Student: The target is a Fis family transcriptional regulator from Litorivivens sp.

Target sequence: MRKTDKKRDNAIRLALTDACEQALEQIPGFKWLTHYVDYQRFPQSLKVVCIFESQSALLAANTAAHDVLMRKLVTEALADIGIAMPNPGTNISLQAE

Starting minibinder sequence: QISLDLEVEASSVEDLAIQAARRFVERLGLPRPLQASARLEDEGRFDLTVEAPGGIYRATGSSDAEEVDDNTLRYRFADVEVERLEDQ

Structure prediction before any mutation:
């Protein structure tokens, strides 16, 4: 892994940890998130999956517009470290456990 | 340091990030993940970091993908190293 990729990798992990902590405080039913990245195809390869505790929790979040908040928290955390996701609607997905 | 052999089936790289993290915490007996990250390394290898109550855990290893059926790939993580970081 190149040195610039290692720096970017650490920054992304910390930014998404912050987004995760904010989501845990603000979004009922949210549990955890994970992400995937291929630095040879950056930033287009960056994918974030936000995991809710159940299908009913996810449906409730969608009804309350917490899906919009979840995407905002992720997008803003990455933007704060200089990363603009090209397609937040497709590169950030919400799923139920 | 614990050496693990993990086999994970996934339908996409996004699904791999989910399934690998779940399999990892299951094998370690962790209560649940708070965050996980998977990154693609050279030669299709994935590195996994899991943050959970009690610390941050890192699995590093090699993987090979093979097609199992139409929409399922099998990833095998051999020689996985597990690192536990103490909270201060």
């Amino acid at each position: 892994m190149r040195k610039t990729d290692k720096k970017r990798d650490n920054a992304i992990r910390l930014a998404l940890t912050d987004a995760c902590e904010q989501a845990l405080e603000q979004i009922p039913g949210f549990k955890w998130l994970t992400h995937y990245v291929d630095y040879q195809r950056f930033p287009q390869s960056l994918k974030v999956v936000c995991i809710f505790e159940s299908q009913s929790a996810l449906l409730a979040a969608n009804t309350a517009a917490h899906d919009v908040l979840m995407r905002k928290l992720v997008t803003e955390a990455l933007a704060d470290i200089g990363i603009a996701m090209p397609n937040p609607g497709t590169n950030i997905s919400l799923q139920a456990e | 340091q614990i050496s693990l052999d993990l086999e994970v089936e996934a339908s996409s790289v996004e699904d791999l990030a989910i399934q690998a993290a779940r399999r990892f915490v299951e094998r370690l007996g962790l209560p649940r993940p708070l965050q996980a990250s998977a990154r693609l390394e050279d030669e299709g290898r994935f590195d996994l970091t899991v943050e959970a109550p009690g610390g941050i855990y890192r699995a590093t290893g090699s993987s090979d993908a093979e097609e199992v059926d139409d929409n399922t790939l099998r990833y095998r993580f051999a020689d996985v190293e597990v690192e536990r970081l103490e909270d201060q």

Tutor: All structures, and all verdicts on whether binding rises, falls or holds, are computed rather than measured.

Student: How would you categorise the binder mutation p.Arg39Asn: affinity-enhancing, affinity-reducing or affinity-neutral?

Tutor: Affinity-neutral, by prediction. Arg39, on binder strand 3, forms a salt bridge with target Asp9 and lies against target Met1 and Tyr39. The shorter, uncharged asparagine keeps only Met1, which suggests the bridge is dispensable. The starting design remains the parent, the best so far, on which the next mutant is built.

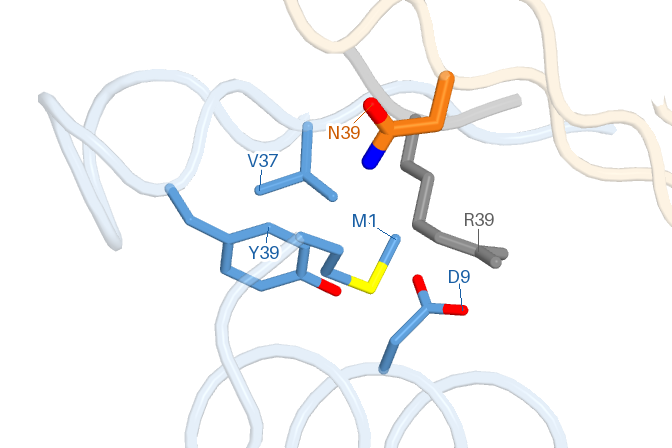
p.Arg39Asn, with the old side chain gray, the new one orange, and target Met1, Asp9, Val37 and Tyr39 blue. Dashes in these pictures mark polar contacts in a single prediction; the text counts only contacts that most of the models share.

Student: Evaluate p.Pro33Met: better binder, worse binder or equivalent?

Tutor: Equivalent in the model, so the parent stays. Proline and methionine in this binder loop both rest against target Trp32, and either nonpolar side chain seems to suit the ring.

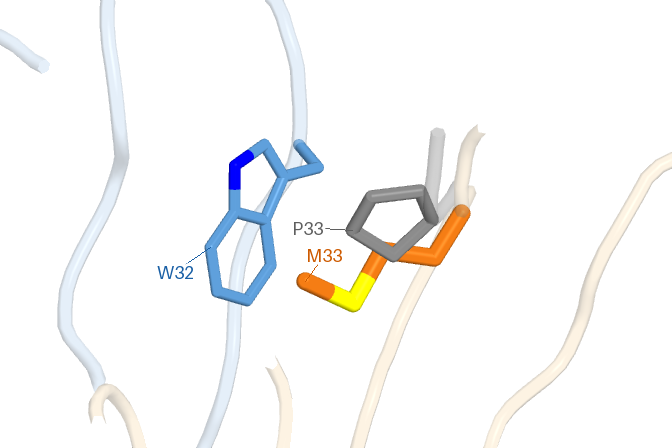
p.Pro33Met beside target Trp32.

Student: In which direction does p.Arg22Trp push binding?

Tutor: Downward, as predicted from the mutant sequence, so it is dropped. Arg22, on binder helix 1, leans on target Trp32. With tryptophan there is no reliable placement to interpret; the rigid ring may be hard to accommodate, but that is conjecture.

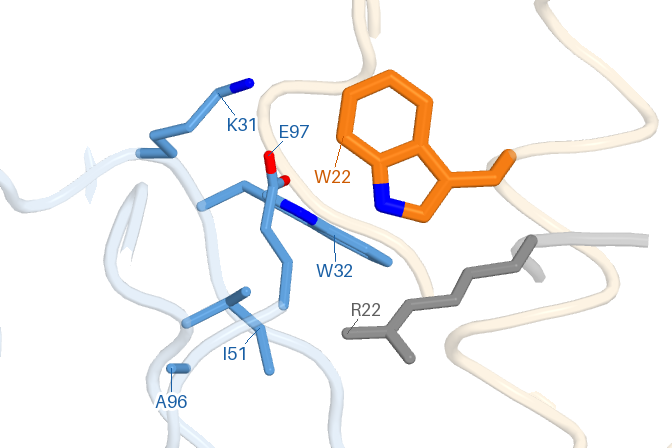
p.Arg22Trp with target Lys31, Trp32, Ile51 and Glu97.

Student: Does p.Ala21Pro leave binding unchanged?

Tutor: No, predicted binding goes up, and this mutant becomes the parent. Both residues touch target Trp32 from helix 1. Nearby, binder Ala17 gains a backbone hydrogen bond to target Thr34, binder Ile18 reaches Trp32, and binder Arg22 pairs with target Glu97, although binder Ala38 loses its backbone bond to target Val37. Proline often disrupts helices, but here it may settle this one more snugly against the target.

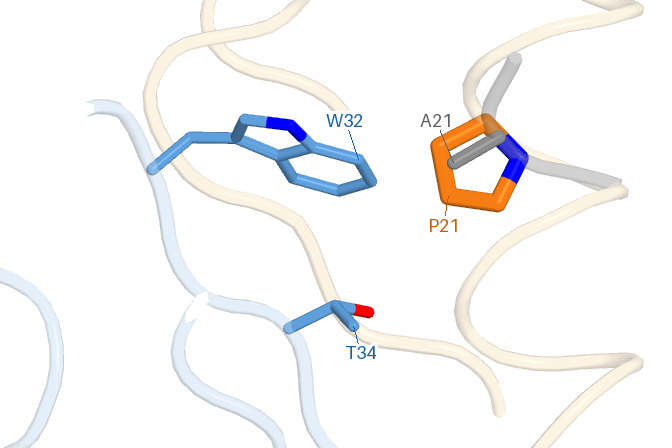
p.Ala21Pro with target Trp32 and Thr34.

Student: Is p.Arg39Phe affinity-enhancing, affinity-reducing or affinity-neutral?

Tutor: It is modelled as affinity-neutral and is not kept. The ring gives up the salt bridge and target Met1, lying instead against target Asp9, Val37 and Tyr39. The new packing may simply offset the losses.

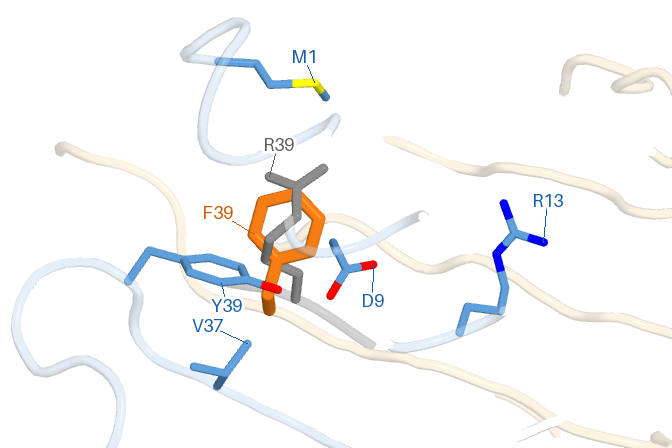
p.Arg39Phe among target Met1, Asp9, Val37 and Tyr39.

Student: Does p.Ala17Gln make a better, worse or equivalent binder?

Tutor: A worse one, by prediction, so alanine stays. This helix 1 position loses its backbone hydrogen bond to target Thr34, and glutamine meets target Tyr36 instead. A small side chain probably lets the helix approach the target strand closely.

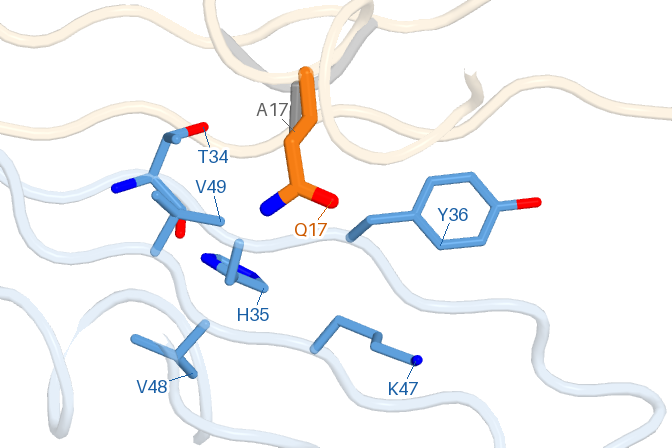
p.Ala17Gln with target Thr34, Tyr36, Lys47 and Val49.

Student: Which way does p.Asp42Glu move binding?

Tutor: Nowhere; computed binding stays put, as does the parent. Asp42, in a binder loop, hydrogen-bonds to target Gln40, whereas the longer glutamate only grazes it. That bond appears to matter little.

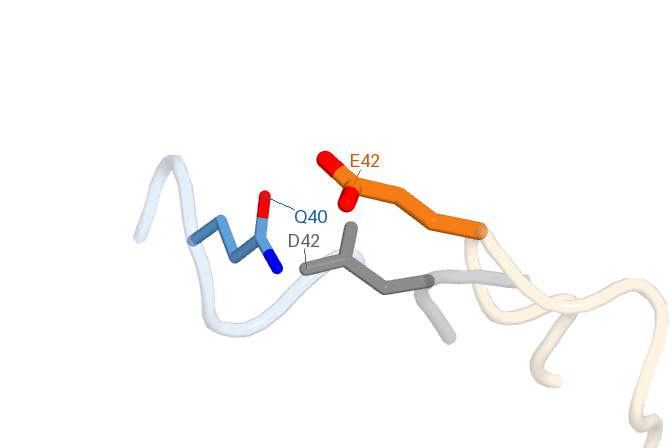
p.Asp42Glu near target Gln40.

Student: Is binding unchanged by p.Ala38Trp?

Tutor: No, modelled binding goes down, and the mutant is set aside. On strand 3, tryptophan keeps the backbone bond to target His35, adds one to target Val37 and contacts target Tyr36. However, the salt bridge from binder Arg22 to target Glu97 disappears, as does the bond from binder Ala36 to target Thr34. Fitting so large a ring may disturb the surrounding interface.

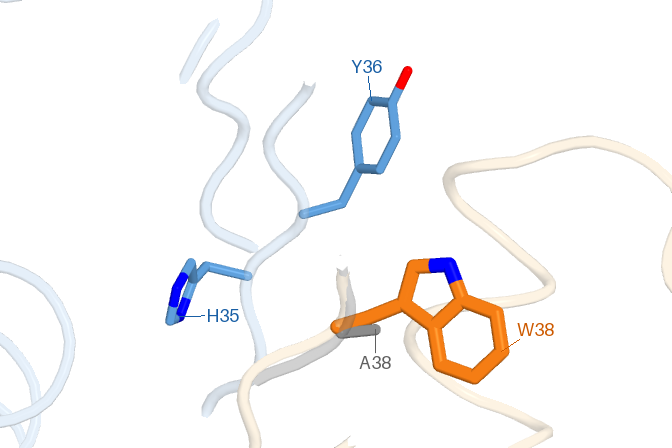
p.Ala38Trp with target His35 and Tyr36.

Student: Categorise p.Thr49Gln: enhancing, reducing or neutral?

Tutor: Neutral for predicted affinity, so threonine stays. From binder strand 4, it hardly reaches target Arg13, while the longer glutamine lies against it. With backbone bonds both gained and lost elsewhere, the extra contact brings no evident benefit.

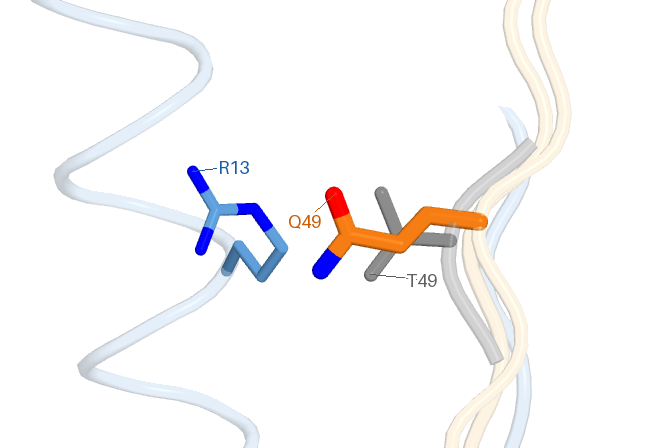
p.Thr49Gln beside target Arg13.

Student: Evaluate p.Arg39Val: better, worse or equivalent?

Tutor: A better binder in the model, and the new parent. Valine gives up the bridge to target Asp9, keeps target Met1 and Tyr39, and adds target Val37. Binder Ala38 and Leu40 both gain backbone bonds to that same Val37. Branched at its beta carbon, valine favors a strand conformation, which plausibly tightens the pairing between the two proteins.

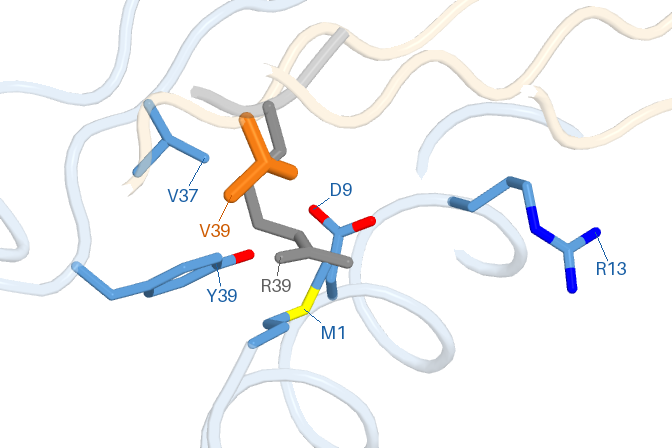
p.Arg39Val among target Met1, Asp9, Val37 and Tyr39.

Student: In which direction does p.Leu40Lys push binding?

Tutor: Neither way, by prediction, and leucine stays. Both strand 3 residues contact target Tyr36 and Asp38 and share a backbone bond with target Val37. Lysine's hydrocarbon stem can apparently stand in for leucine.

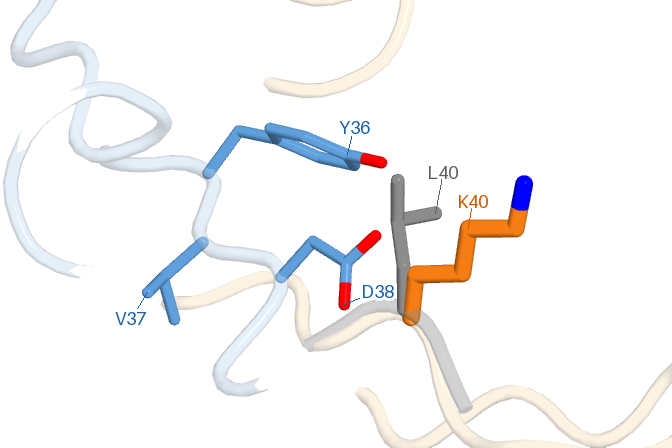
p.Leu40Lys with target Tyr36, Val37 and Asp38.

Student: Does p.Asp42Gln leave binding unchanged?

Tutor: Yes, it is computed to be unchanged, so the parent stands. Binder Asp42 now only brushes target Gln40, and glutamine does likewise. The negative charge seems unnecessary here.

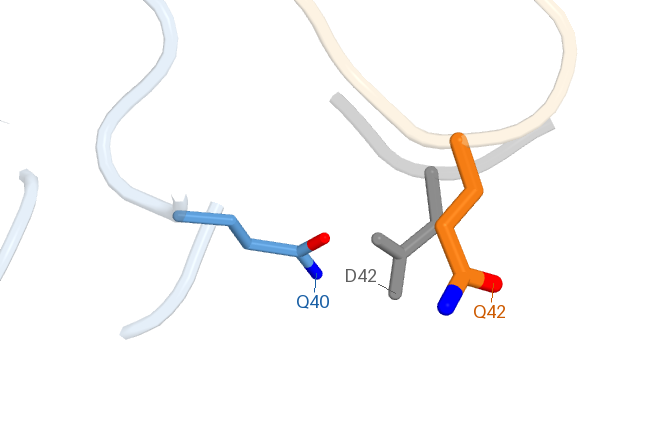
p.Asp42Gln near target Gln40.

Student: Which category fits p.Arg22Glu: enhancing, reducing or neutral?

Tutor: Affinity-neutral in the model, and it is not carried forward. In this parent, binder Arg22 only skims target Trp32, Ile51 and Glu97. Glutamate rests on Trp32 but brings its negative charge near that of Glu97; the effects may cancel, or both may be small.

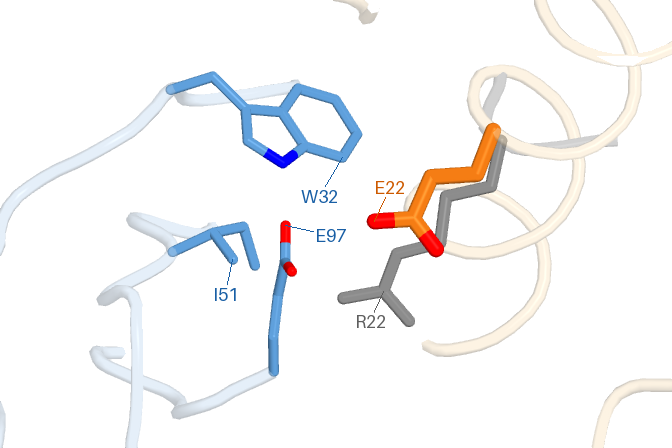
p.Arg22Glu with target Trp32, Ile51 and Glu97.

Student: Is the p.Gln35Ala mutant a better, worse or equivalent binder?

Tutor: Worse, by prediction, so glutamine is retained. From strand 3 it hydrogen-bonds to target Thr17 and nestles against target Leu16 and Leu33. Alanine scarcely reaches Thr17 or Leu33. New hydrogen bonds elsewhere, including binder Glu51 to Thr17, apparently cannot replace glutamine's length and polar tip.

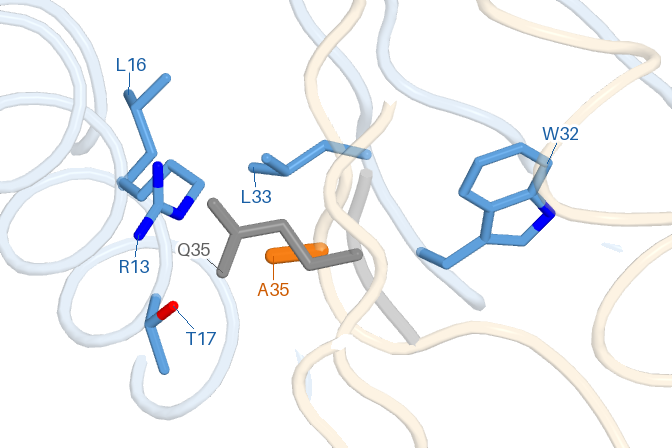
p.Gln35Ala with target Leu16, Thr17 and Leu33.

Student: Where does p.Phe24Leu send binding?

Tutor: Upward in the model, making this mutant the parent. Neither residue at this helix 1 position has a lasting target contact, and binder Glu41 loses a hydrogen bond to the backbone of target Met1. The contacts do not explain the gain.

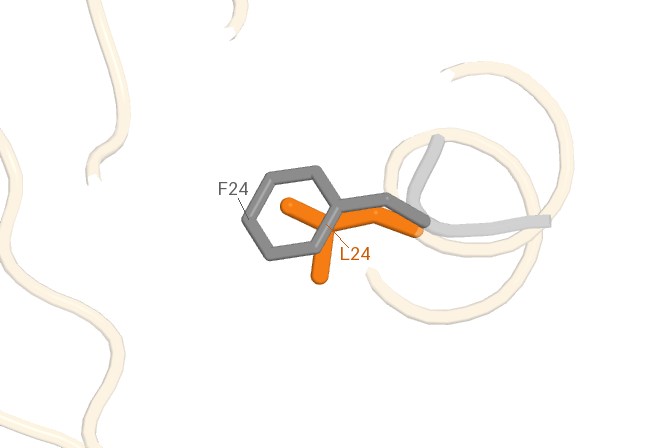
p.Phe24Leu, with no target residue close enough to draw.

Student: Does binding stay the same with p.Asp47Tyr?

Tutor: Yes, it is expected to, and aspartate stays. Both strand 4 residues touch target Met1 and hydrogen-bond to its backbone, so the aromatic ring seems to add little.

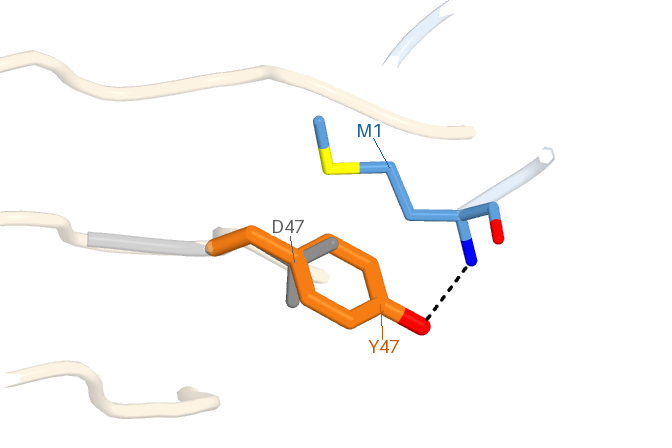
p.Asp47Tyr beside target Met1.

Student: Categorise p.Ala38Leu: affinity-enhancing, affinity-reducing or affinity-neutral?

Tutor: Affinity-enhancing, by prediction, and it becomes the parent. Leucine preserves the backbone bonds to target His35 and Val37 and adds packing against target Tyr36, which binder Glu14 and Ala17 cease to touch. Binder Ala36 also gains a bond to His35. Tryptophan reaches Tyr36 too, in an earlier parent, so leucine's advantage may be covering the ring with less bulk.

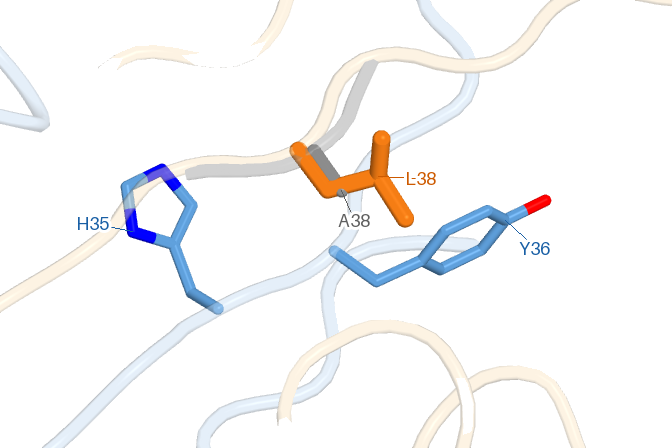
p.Ala38Leu with target His35 and Tyr36.

Student: Evaluate p.Val39Ala: better binder, worse binder or equivalent?

Tutor: Equivalent as computed, so valine stays. Alanine retains target Tyr39 but loses target Met1 and Val37, while binder Glu41 picks up Met1. That may compensate, but it also cautions that neither valine's branching nor its extra packing is essential in this parent.

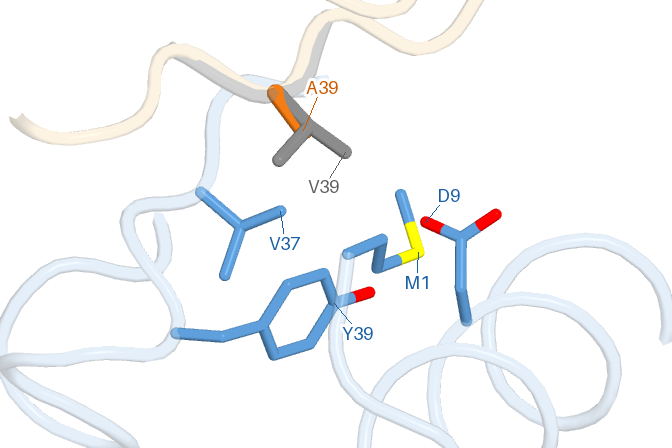
p.Val39Ala among target Met1, Asp9, Val37 and Tyr39.

Student: Which design is best overall?

Tutor: The one combining p.Ala21Pro, p.Phe24Leu, p.Ala38Leu and p.Arg39Val. It is predicted to bind far better than the start, and its interface is modelled with confidence.

Final sequence: QISLDLEVEASSVEDLAIQAPRRLVERLGLPRPLQASLVLEDEGRFDLTVEAPGGIYRATGSSDAEEVDDNTLRYRFADVEVERLEDQ

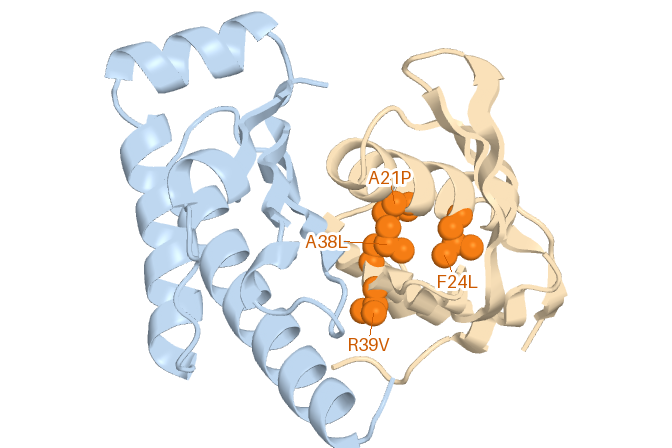
The final complex, with the target pale blue, the binder pale orange and the side chains that differ from the start as orange spheres.

Student: What does this target want from a binder?

Tutor: The predictions favor a strand that pairs with the target's own, through backbone bonds from binder positions 36, 38 and 40 to target Leu33, His35 and Val37. Along that binder strand, they favor glutamine at 35 to reach target Thr17, a medium-sized hydrophobic residue at 38 against target Tyr36, and a compact one, valine or alanine, at 39 beside target Tyr39.

On binder helix 1, they favor a small residue at 17 near target Thr34 and proline at 21 against target Trp32, with binder Ile18 covering target Trp32, Val49 and Ile51. Leucine is preferred at binder position 24, for reasons the contacts leave open.

Binder positions 33, 40, 42, 47 and 49 tolerate the replacements tried. For predicted binding, the things to avoid in the binder are tryptophan at 22 or 38, glutamine at 17, and trimming Gln35 to alanine.